# Designing a minibinder against THEM4

The binder covers an exposed strand edge of the acyl-coenzyme A thioesterase THEM4 from Bacteria division WOR-3, together with a neighboring helix and the surrounding loops. Every binding verdict here is computed from a predicted structure, and nothing is measured.

The target sequence: MPVKNSGNCFACGPNNEHGLRLDIRPNTEGVEFVFTPPARFQGWDGIVHGGIVSTLLDELIAWACSDRGFEAVTGELVVRFRKPLPVGRPVRGIGRIVREKGRLLVGESRLLDEAGETIAEAGGKMMKA

The starting binder, 64 residues long: EEILSFDQLAPLDSEVRFIGAPSALLLALASNGNPLPDFRAKAKAKGKDYEGYFKDGDLYFREE

Co-folded model of the target and the binder:
Amino acid sequence: MPVKNSGNCFACGPNNEHGLRLDIRPNTEGVEFVFTPPARFQGWDGIVHGGIVSTLLDELIAWACSDRGFEAVTGELVVRFRKPLPVGRPVRGIGRIVREKGRLLVGESRLLDEAGETIAEAGGKMMKA
Amino acid sequence: EEILSFDQLAPLDSEVRFIGAPSALLLALASNGNPLPDFRAKAKAKGKDYEGYFKDGDLYFREE
């Protein structure tokens, strides 16, 4: 059974400084991924470090910008932490652009657990390059 | 003056505002290095405001 490589390979591009190797794909509203965080991403007692949670949310918005044809830089990101993200459990990420005004792109992103409940969410102000 | 780690923020229905990309935090953690000078983080939790700072290769939040 063939394994398709994602056309959005972070390992090959300048934005690979994150080292997360996410397989982000377009959907009807923006972009999405499913990702099972390995234990090396933990901060405390099997819980994914908040910095990694924040970077996942930022990447979803950045990729949503790219999906619309824009390279953009994060100016501001506001993250709401609702509950811990355990290592070793799948998480679904969703990102989309909700507003465009001149060089500004406003995006939203969310991480969902296996039951579809929000682990964390973000709003971002992105500036077109 | 209260100090919170990221691990303490997750169960608090908290908010963190980053100036710049949070990947700068991951880069500092991976290099065992100092925070970038232009990176800033602020948090709101428990009805209070906190300013982010680095300690022992991780990000903490000190009550303002």

Each design makes substitutions in the running best, initially the starting binder, and is compared with it. Substituted residues always belong to the binder.

1. What do E15D and R17L do in the binder's second strand, where E15 touches target V78 and forms a salt bridge with R80, and R17 touches V78 and bridges to E76? The design scores below the start. D15 bridges to target R80 and R82 but leaves V78, while L17 only grazes the target strand. The lost charge pair with E76 and thinner cover over V78 probably outweigh the added bridge.

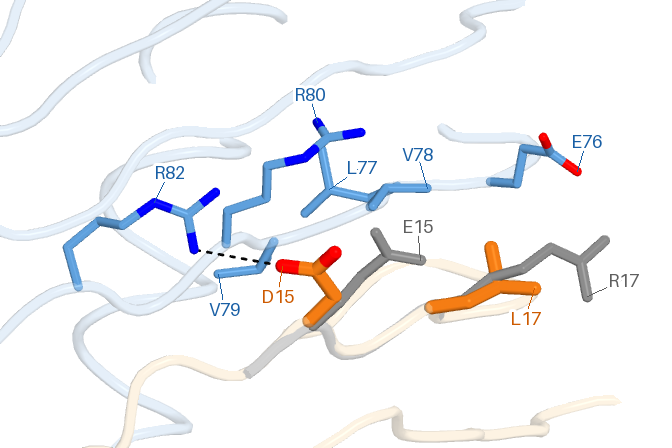
E15D and R17L beside target E76, V78, R80 and R82, with old side chains in gray, new ones in orange and target residues in blue. Dashes in these pictures mark polar contacts in a single prediction; only those that persist from model to model count as bonds in the text.

2. F6 in the binder's first helix rests against target H49, G50, G51 and F81, while F18 in its second strand meets target S54, L77 and V79. How does a design with F6N and F18L fare? Predicted binding is far weaker. The binder cannot be placed reliably, so its new contacts are unknown. Removing both rings plausibly strips away much of the nonpolar interface.

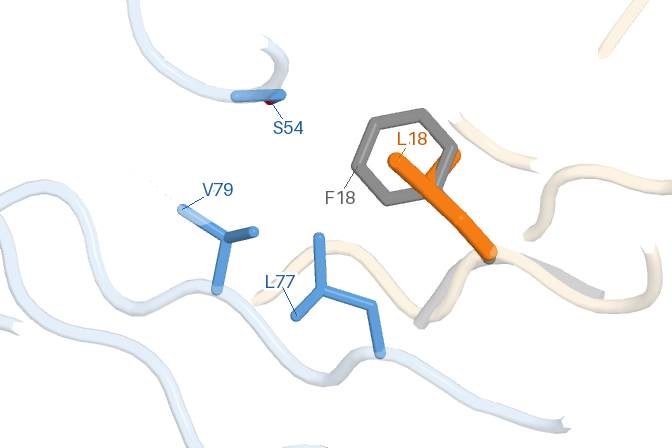
F18L with target S54, L77 and V79.

3. What if F6M replaces the ring lying against target H49, G50, G51 and F81, and R17W replaces the arginine that touches V78 and pairs with E76? This design scores below the start. M6 reaches only target H49 and G50. W17 still touches E76 and V78, but a hydrogen bond replaces the salt bridge. Each new side chain seems to do only part of the old one's job.

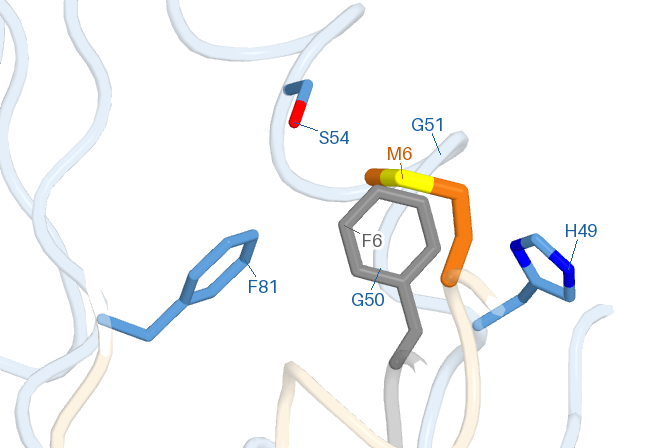
F6M near target H49, G50, G51 and F81.

4. In the first helix, D7 touches target G43 and W44 and hydrogen-bonds to the W44 backbone, while L9 just brushes target F81. What follows from D7N and L9Y? Predicted binding is weaker. N7 makes a backbone hydrogen bond with target W44 and touches H49, but Y9 finds no lasting partner. Binder A10 shifts from target P84 to F81, and binder P22 loses target T55. The binder may sit less favorably, though neither substitution can be singled out.

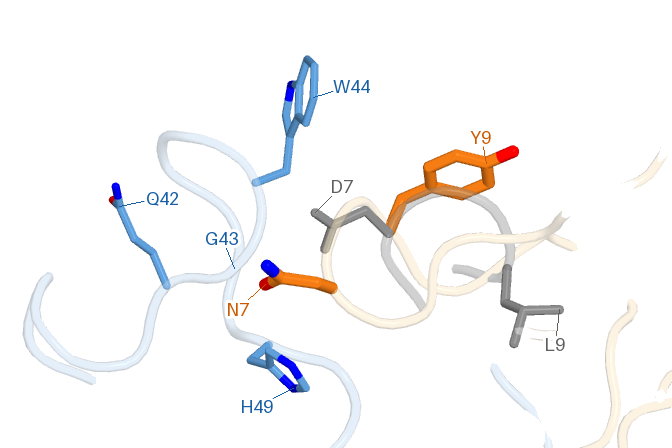
D7N and L9Y near target G43, W44 and H49, with the old binder overlaid on the new pose.

5. How do S14T and P22S perform, given that S14 pairs its strand backbone with target F81 and P22, in the second helix, nestles against target S54, T55, D58 and L77? The design scores below the start. T14 keeps the backbone bond, but S22 only skims target D58, and binder L26 loses target I52. Loss of the proline ring's compact packing is the likelier cause.

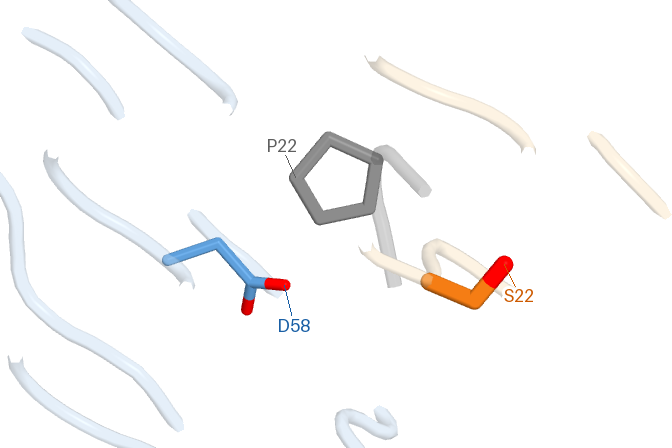
P22S near target D58, with the old binder overlaid on the new pose.

6. What happens when D7N, at the first-helix position touching target G43 and W44, is combined with P11Q, which replaces a proline in that helix with no stable target contact? Predicted binding is stronger, and both substitutions enter the running best. N7 stays against G43 and W44 without the hydrogen bond, and Q11 reaches target I47. Binder A10 moves from target P84 to F81, binder D13 loses its bridge to target R82, and binder D58 loses its hydrogen bond to target H49. Glutamine may help by adding a contact and suiting a helix better than proline, but it is not tested alone.

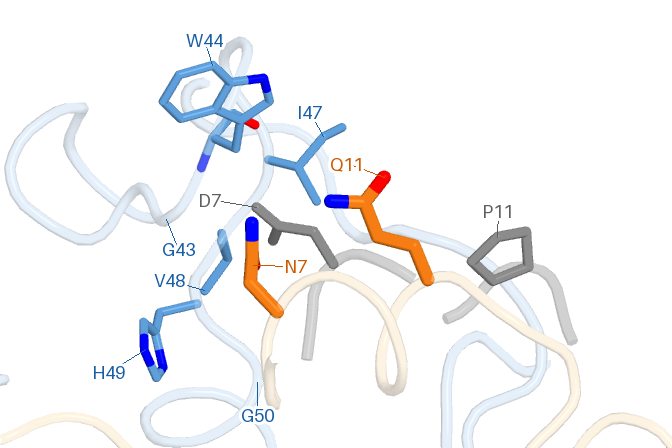
D7N and P11Q with target G43, W44, I47 and H49.

7. F6 covers target H49, G50, G51 and F81, and P22 meets target S54, T55, D58 and L77. Where do F6Q and P22Y leave the design? It scores below the running best. Q6 touches target G50 and hydrogen-bonds to S54. Y22 keeps the proline's partners, adds target T74 and hydrogen-bonds to T55, but binder L26 loses target G51 and I52. The new polar bonds apparently do not repay the lost nonpolar packing.

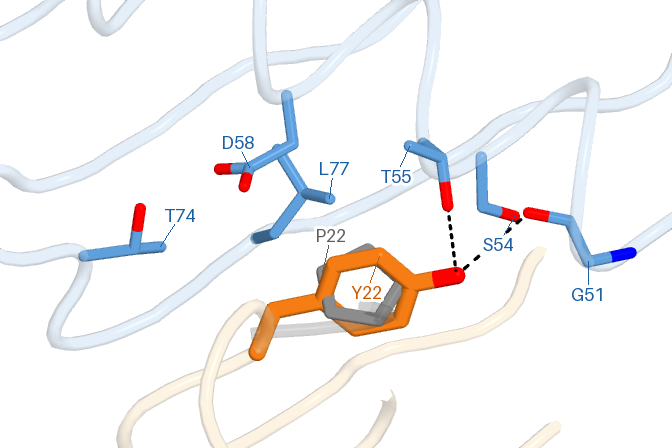
P22Y among target S54, T55, D58, T74 and L77.

8. In the second strand, V16 pairs with the backbone of target V79 and touches F81, while R17 lies over target V78 and bridges to E76. What is the effect of V16F and R17A? Predicted binding is far weaker. F16 retains the valine's contacts, but A17 loses the salt bridge and hardly reaches the target. Binder F18 also loses its packing against target S54 and L77. The missing charge may be compounded by a bulky ring displacing its neighbor.

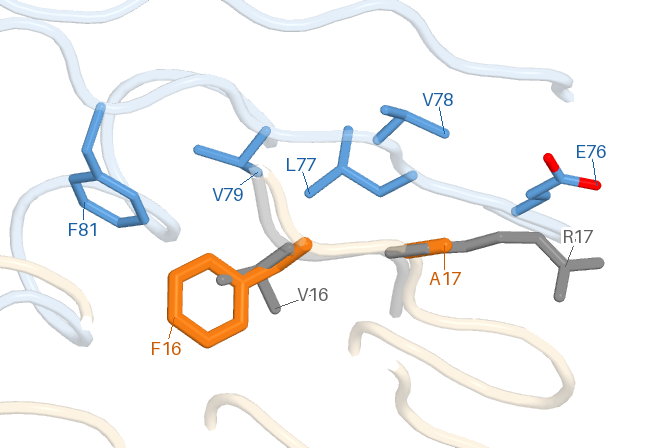
V16F and R17A along target E76, V78, V79 and F81.

9. What comes of A21H, at a loop position that grazes target D58 and T74, together with Y53F, at a fourth-strand position with no regular target contact? The design scores above the running best and replaces it, carrying both substitutions forward. Neither new residue holds a contact with the target. Binder P22 trades target S54 and D58 for T74 and G75, binder N7 gains target H49, and binder L26 loses target G51. An indirect effect on the binder's shape is possible, but the contacts do not explain the gain.

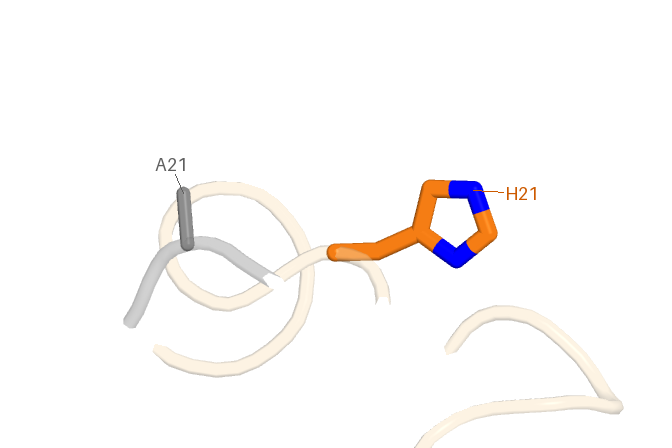
A21H, with the old binder overlaid on the new pose and no target residue near enough to draw.

10. Q11 now touches target I47, and F18 lies against target S54, L77 and V79. How does predicted binding respond to Q11L and F18L? It is far weaker. L11 spreads over target W44, I47 and P84, whereas L18 keeps only its packing and backbone bond with L77. Binder P22 loses target G75 and E76, and binder S23 loses a hydrogen bond to target T74. Leucine probably underfills the space of the F18 ring, which would also fit design 2.

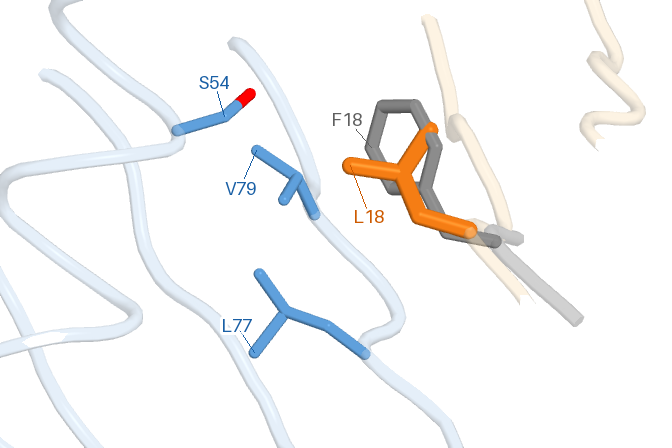
F18L beside target S54, L77 and V79.

11. What about N7L and D13E, when N7 touches target G43 and H49 and the loop residue D13 forms a salt bridge with target R80? The pair scores below the running best. L7 contacts target G43, W44 and H49, but E13 loses the bridge and merely brushes F81 and R82. Binder Q11 also leaves target I47. The bridge seems to depend on side-chain length as well as charge.

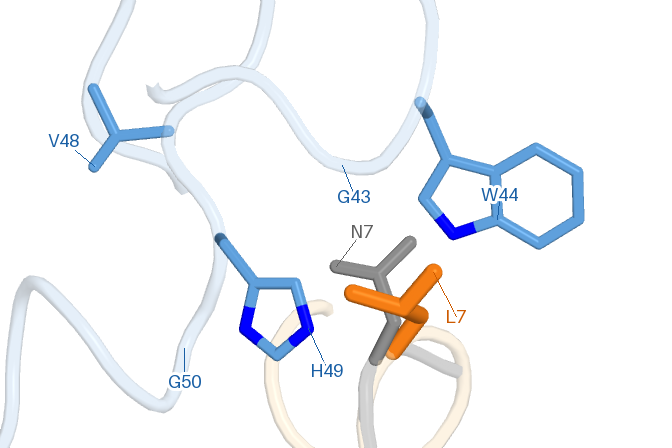
N7L near target G43, W44 and H49.

12. V16 touches target F81 and F18 touches target S54, L77 and V79, both from the paired strand. What results from enlarging them with V16I and F18W? The design scores far below the running best. Both backbone bonds survive, and I16 still meets F81. W18 hydrogen-bonds to S54 but loses V79, while binder F6 loses target F81 and binder Q11 loses target I47. Extra bulk here may push the first helix out of position.

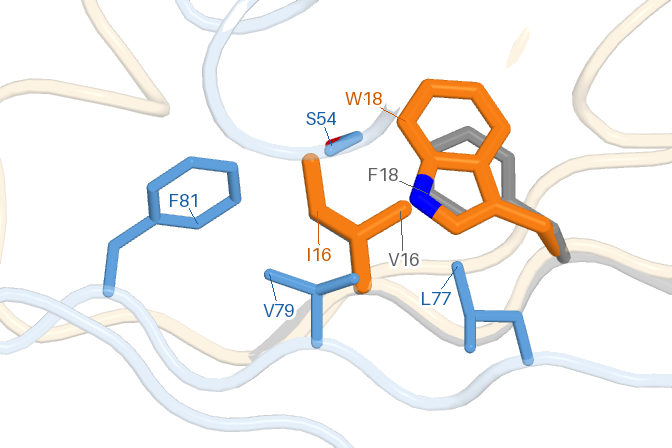
F18W and V16I with target S54, L77, V79 and F81.

13. How does the design fare with Q11A, at the helix position touching target I47, and E15I, at the strand position touching target V78? Predicted binding is far weaker. A11 makes only glancing contact with target W44 and P84, and I15 lies against R80 instead of V78. Losing the I47 contact and removing a negative charge beside an arginine could both contribute.

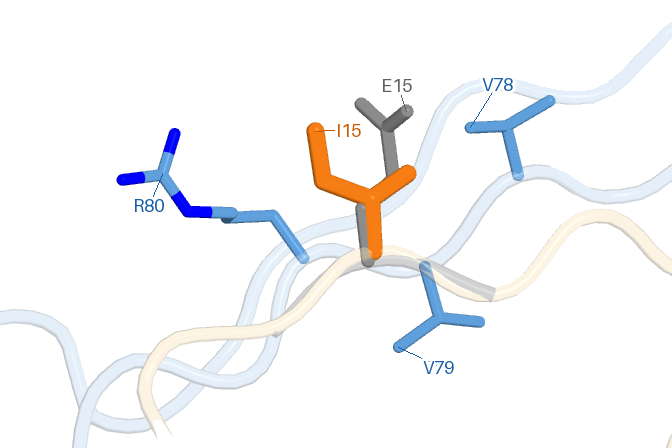
E15I beside target V78, V79 and R80.

14. What do Q11M and V16L bring, in place of the glutamine on target I47 and the valine that bonds to target V79 and touches F81? This design scores far below the running best. M11 meets target W44 and P84 rather than I47, while L16 keeps the valine's contacts. Leucine's lower preference for strands may matter, as may the loss of I47, but the contacts hardly account for so large a drop.

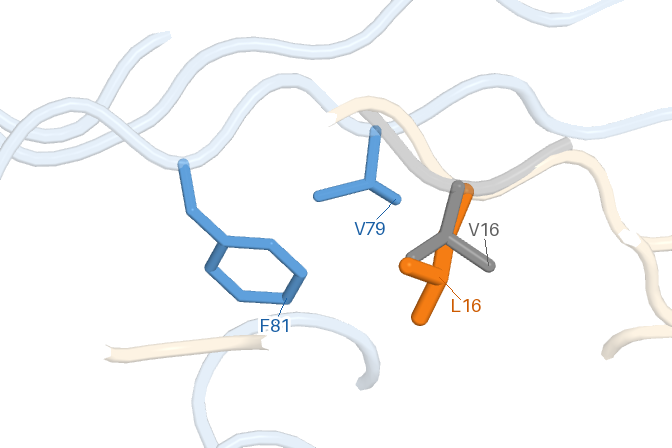
V16L with target V79 and F81.

15. In the first helix, F6 sits against target G50, G51 and F81, and A10 also touches F81. What happens with F6L and A10M? Predicted binding is much weaker. Both new residues reach F81, and L6 keeps G50 but loses G51. Binder N7 and Q11 lose target G43 and I47, respectively. A flat ring probably covers the glycines better than leucine does, and methionine may crowd the helix.

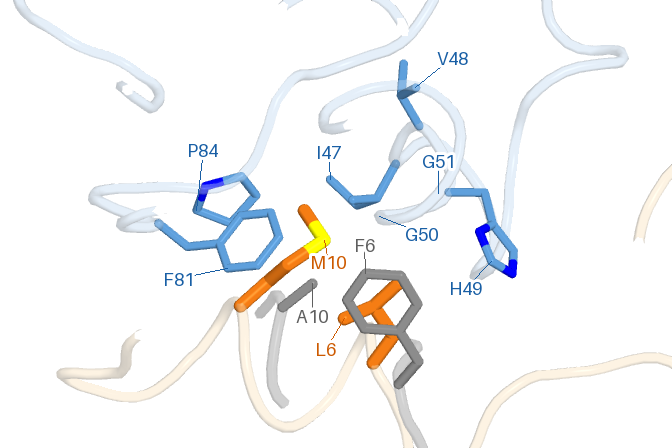
F6L and A10M near target I47, G50, G51 and F81.

16. F18 contacts target S54, L77 and V79, and A30 in the second helix touches target F10. How do F18I and A30L compare with the running best? The design scores far below it. L30 still touches F10, but I18 retains only the backbone bond to L77. Binder Q11 loses target I47, and binder P22 trades target G75 and E76 for D58. Strand pairing appears insufficient without the ring's packing.

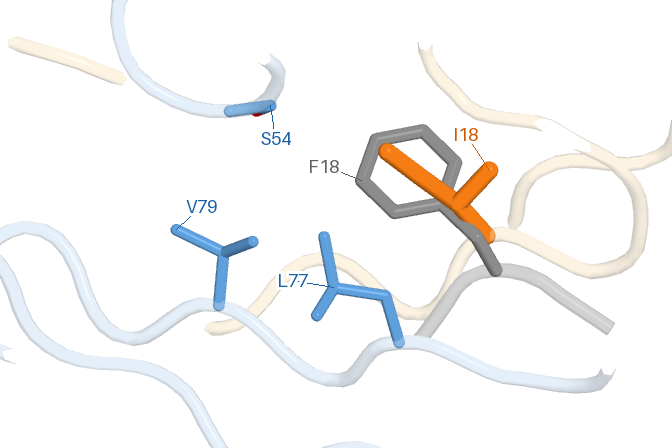
F18I with target S54, L77 and V79.

The overall best is design 9, which carries D7N, P11Q, A21H and Y53F. It scores far above the start, and its interface is predicted with confidence.

Its sequence: EEILSFNQLAQLDSEVRFIGHPSALLLALASNGNPLPDFRAKAKAKGKDYEGFFKDGDLYFREE

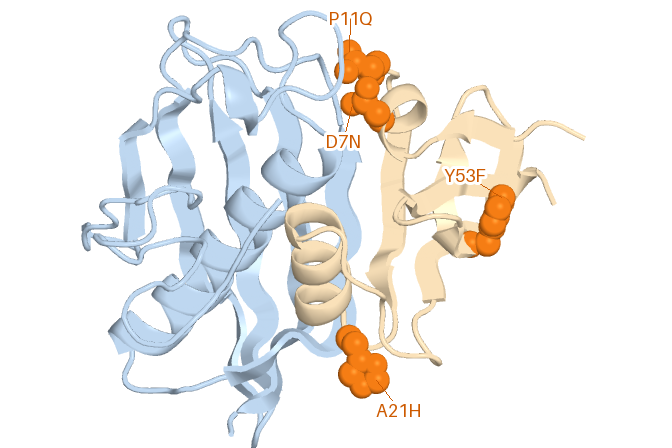
The whole final complex, with the target in pale blue, the binder in pale orange and side chains that differ from the start as orange spheres.

The predictions favor a binder that pairs a strand with the target's edge, with binder S14, V16 and F18 making backbone bonds to target F81, V79 and L77. Because substitutions come in pairs, preferences at single positions are inferences. The best supported are phenylalanine at binder position 18, against target S54, L77 and V79; phenylalanine at 6, over target G50, G51 and F81; and a compact valine at 16. Every design that alters one of these scores lower.

Around that core, the predictions favor complementary charges: binder R17 opposite target E76, and binder D13 and E15 near target R80. They also favor a small residue at binder position 10, asparagine at 7 with a glutamine at 11 that reaches target I47, and proline at 22. Binder H21 and F53 are favored together, for no evident contact reason. The changes to avoid are shrinking either interface ring, adding bulk at 16 or 18, breaking the salt bridges to target E76 and R80, and trading nonpolar packing for extra hydrogen bonds.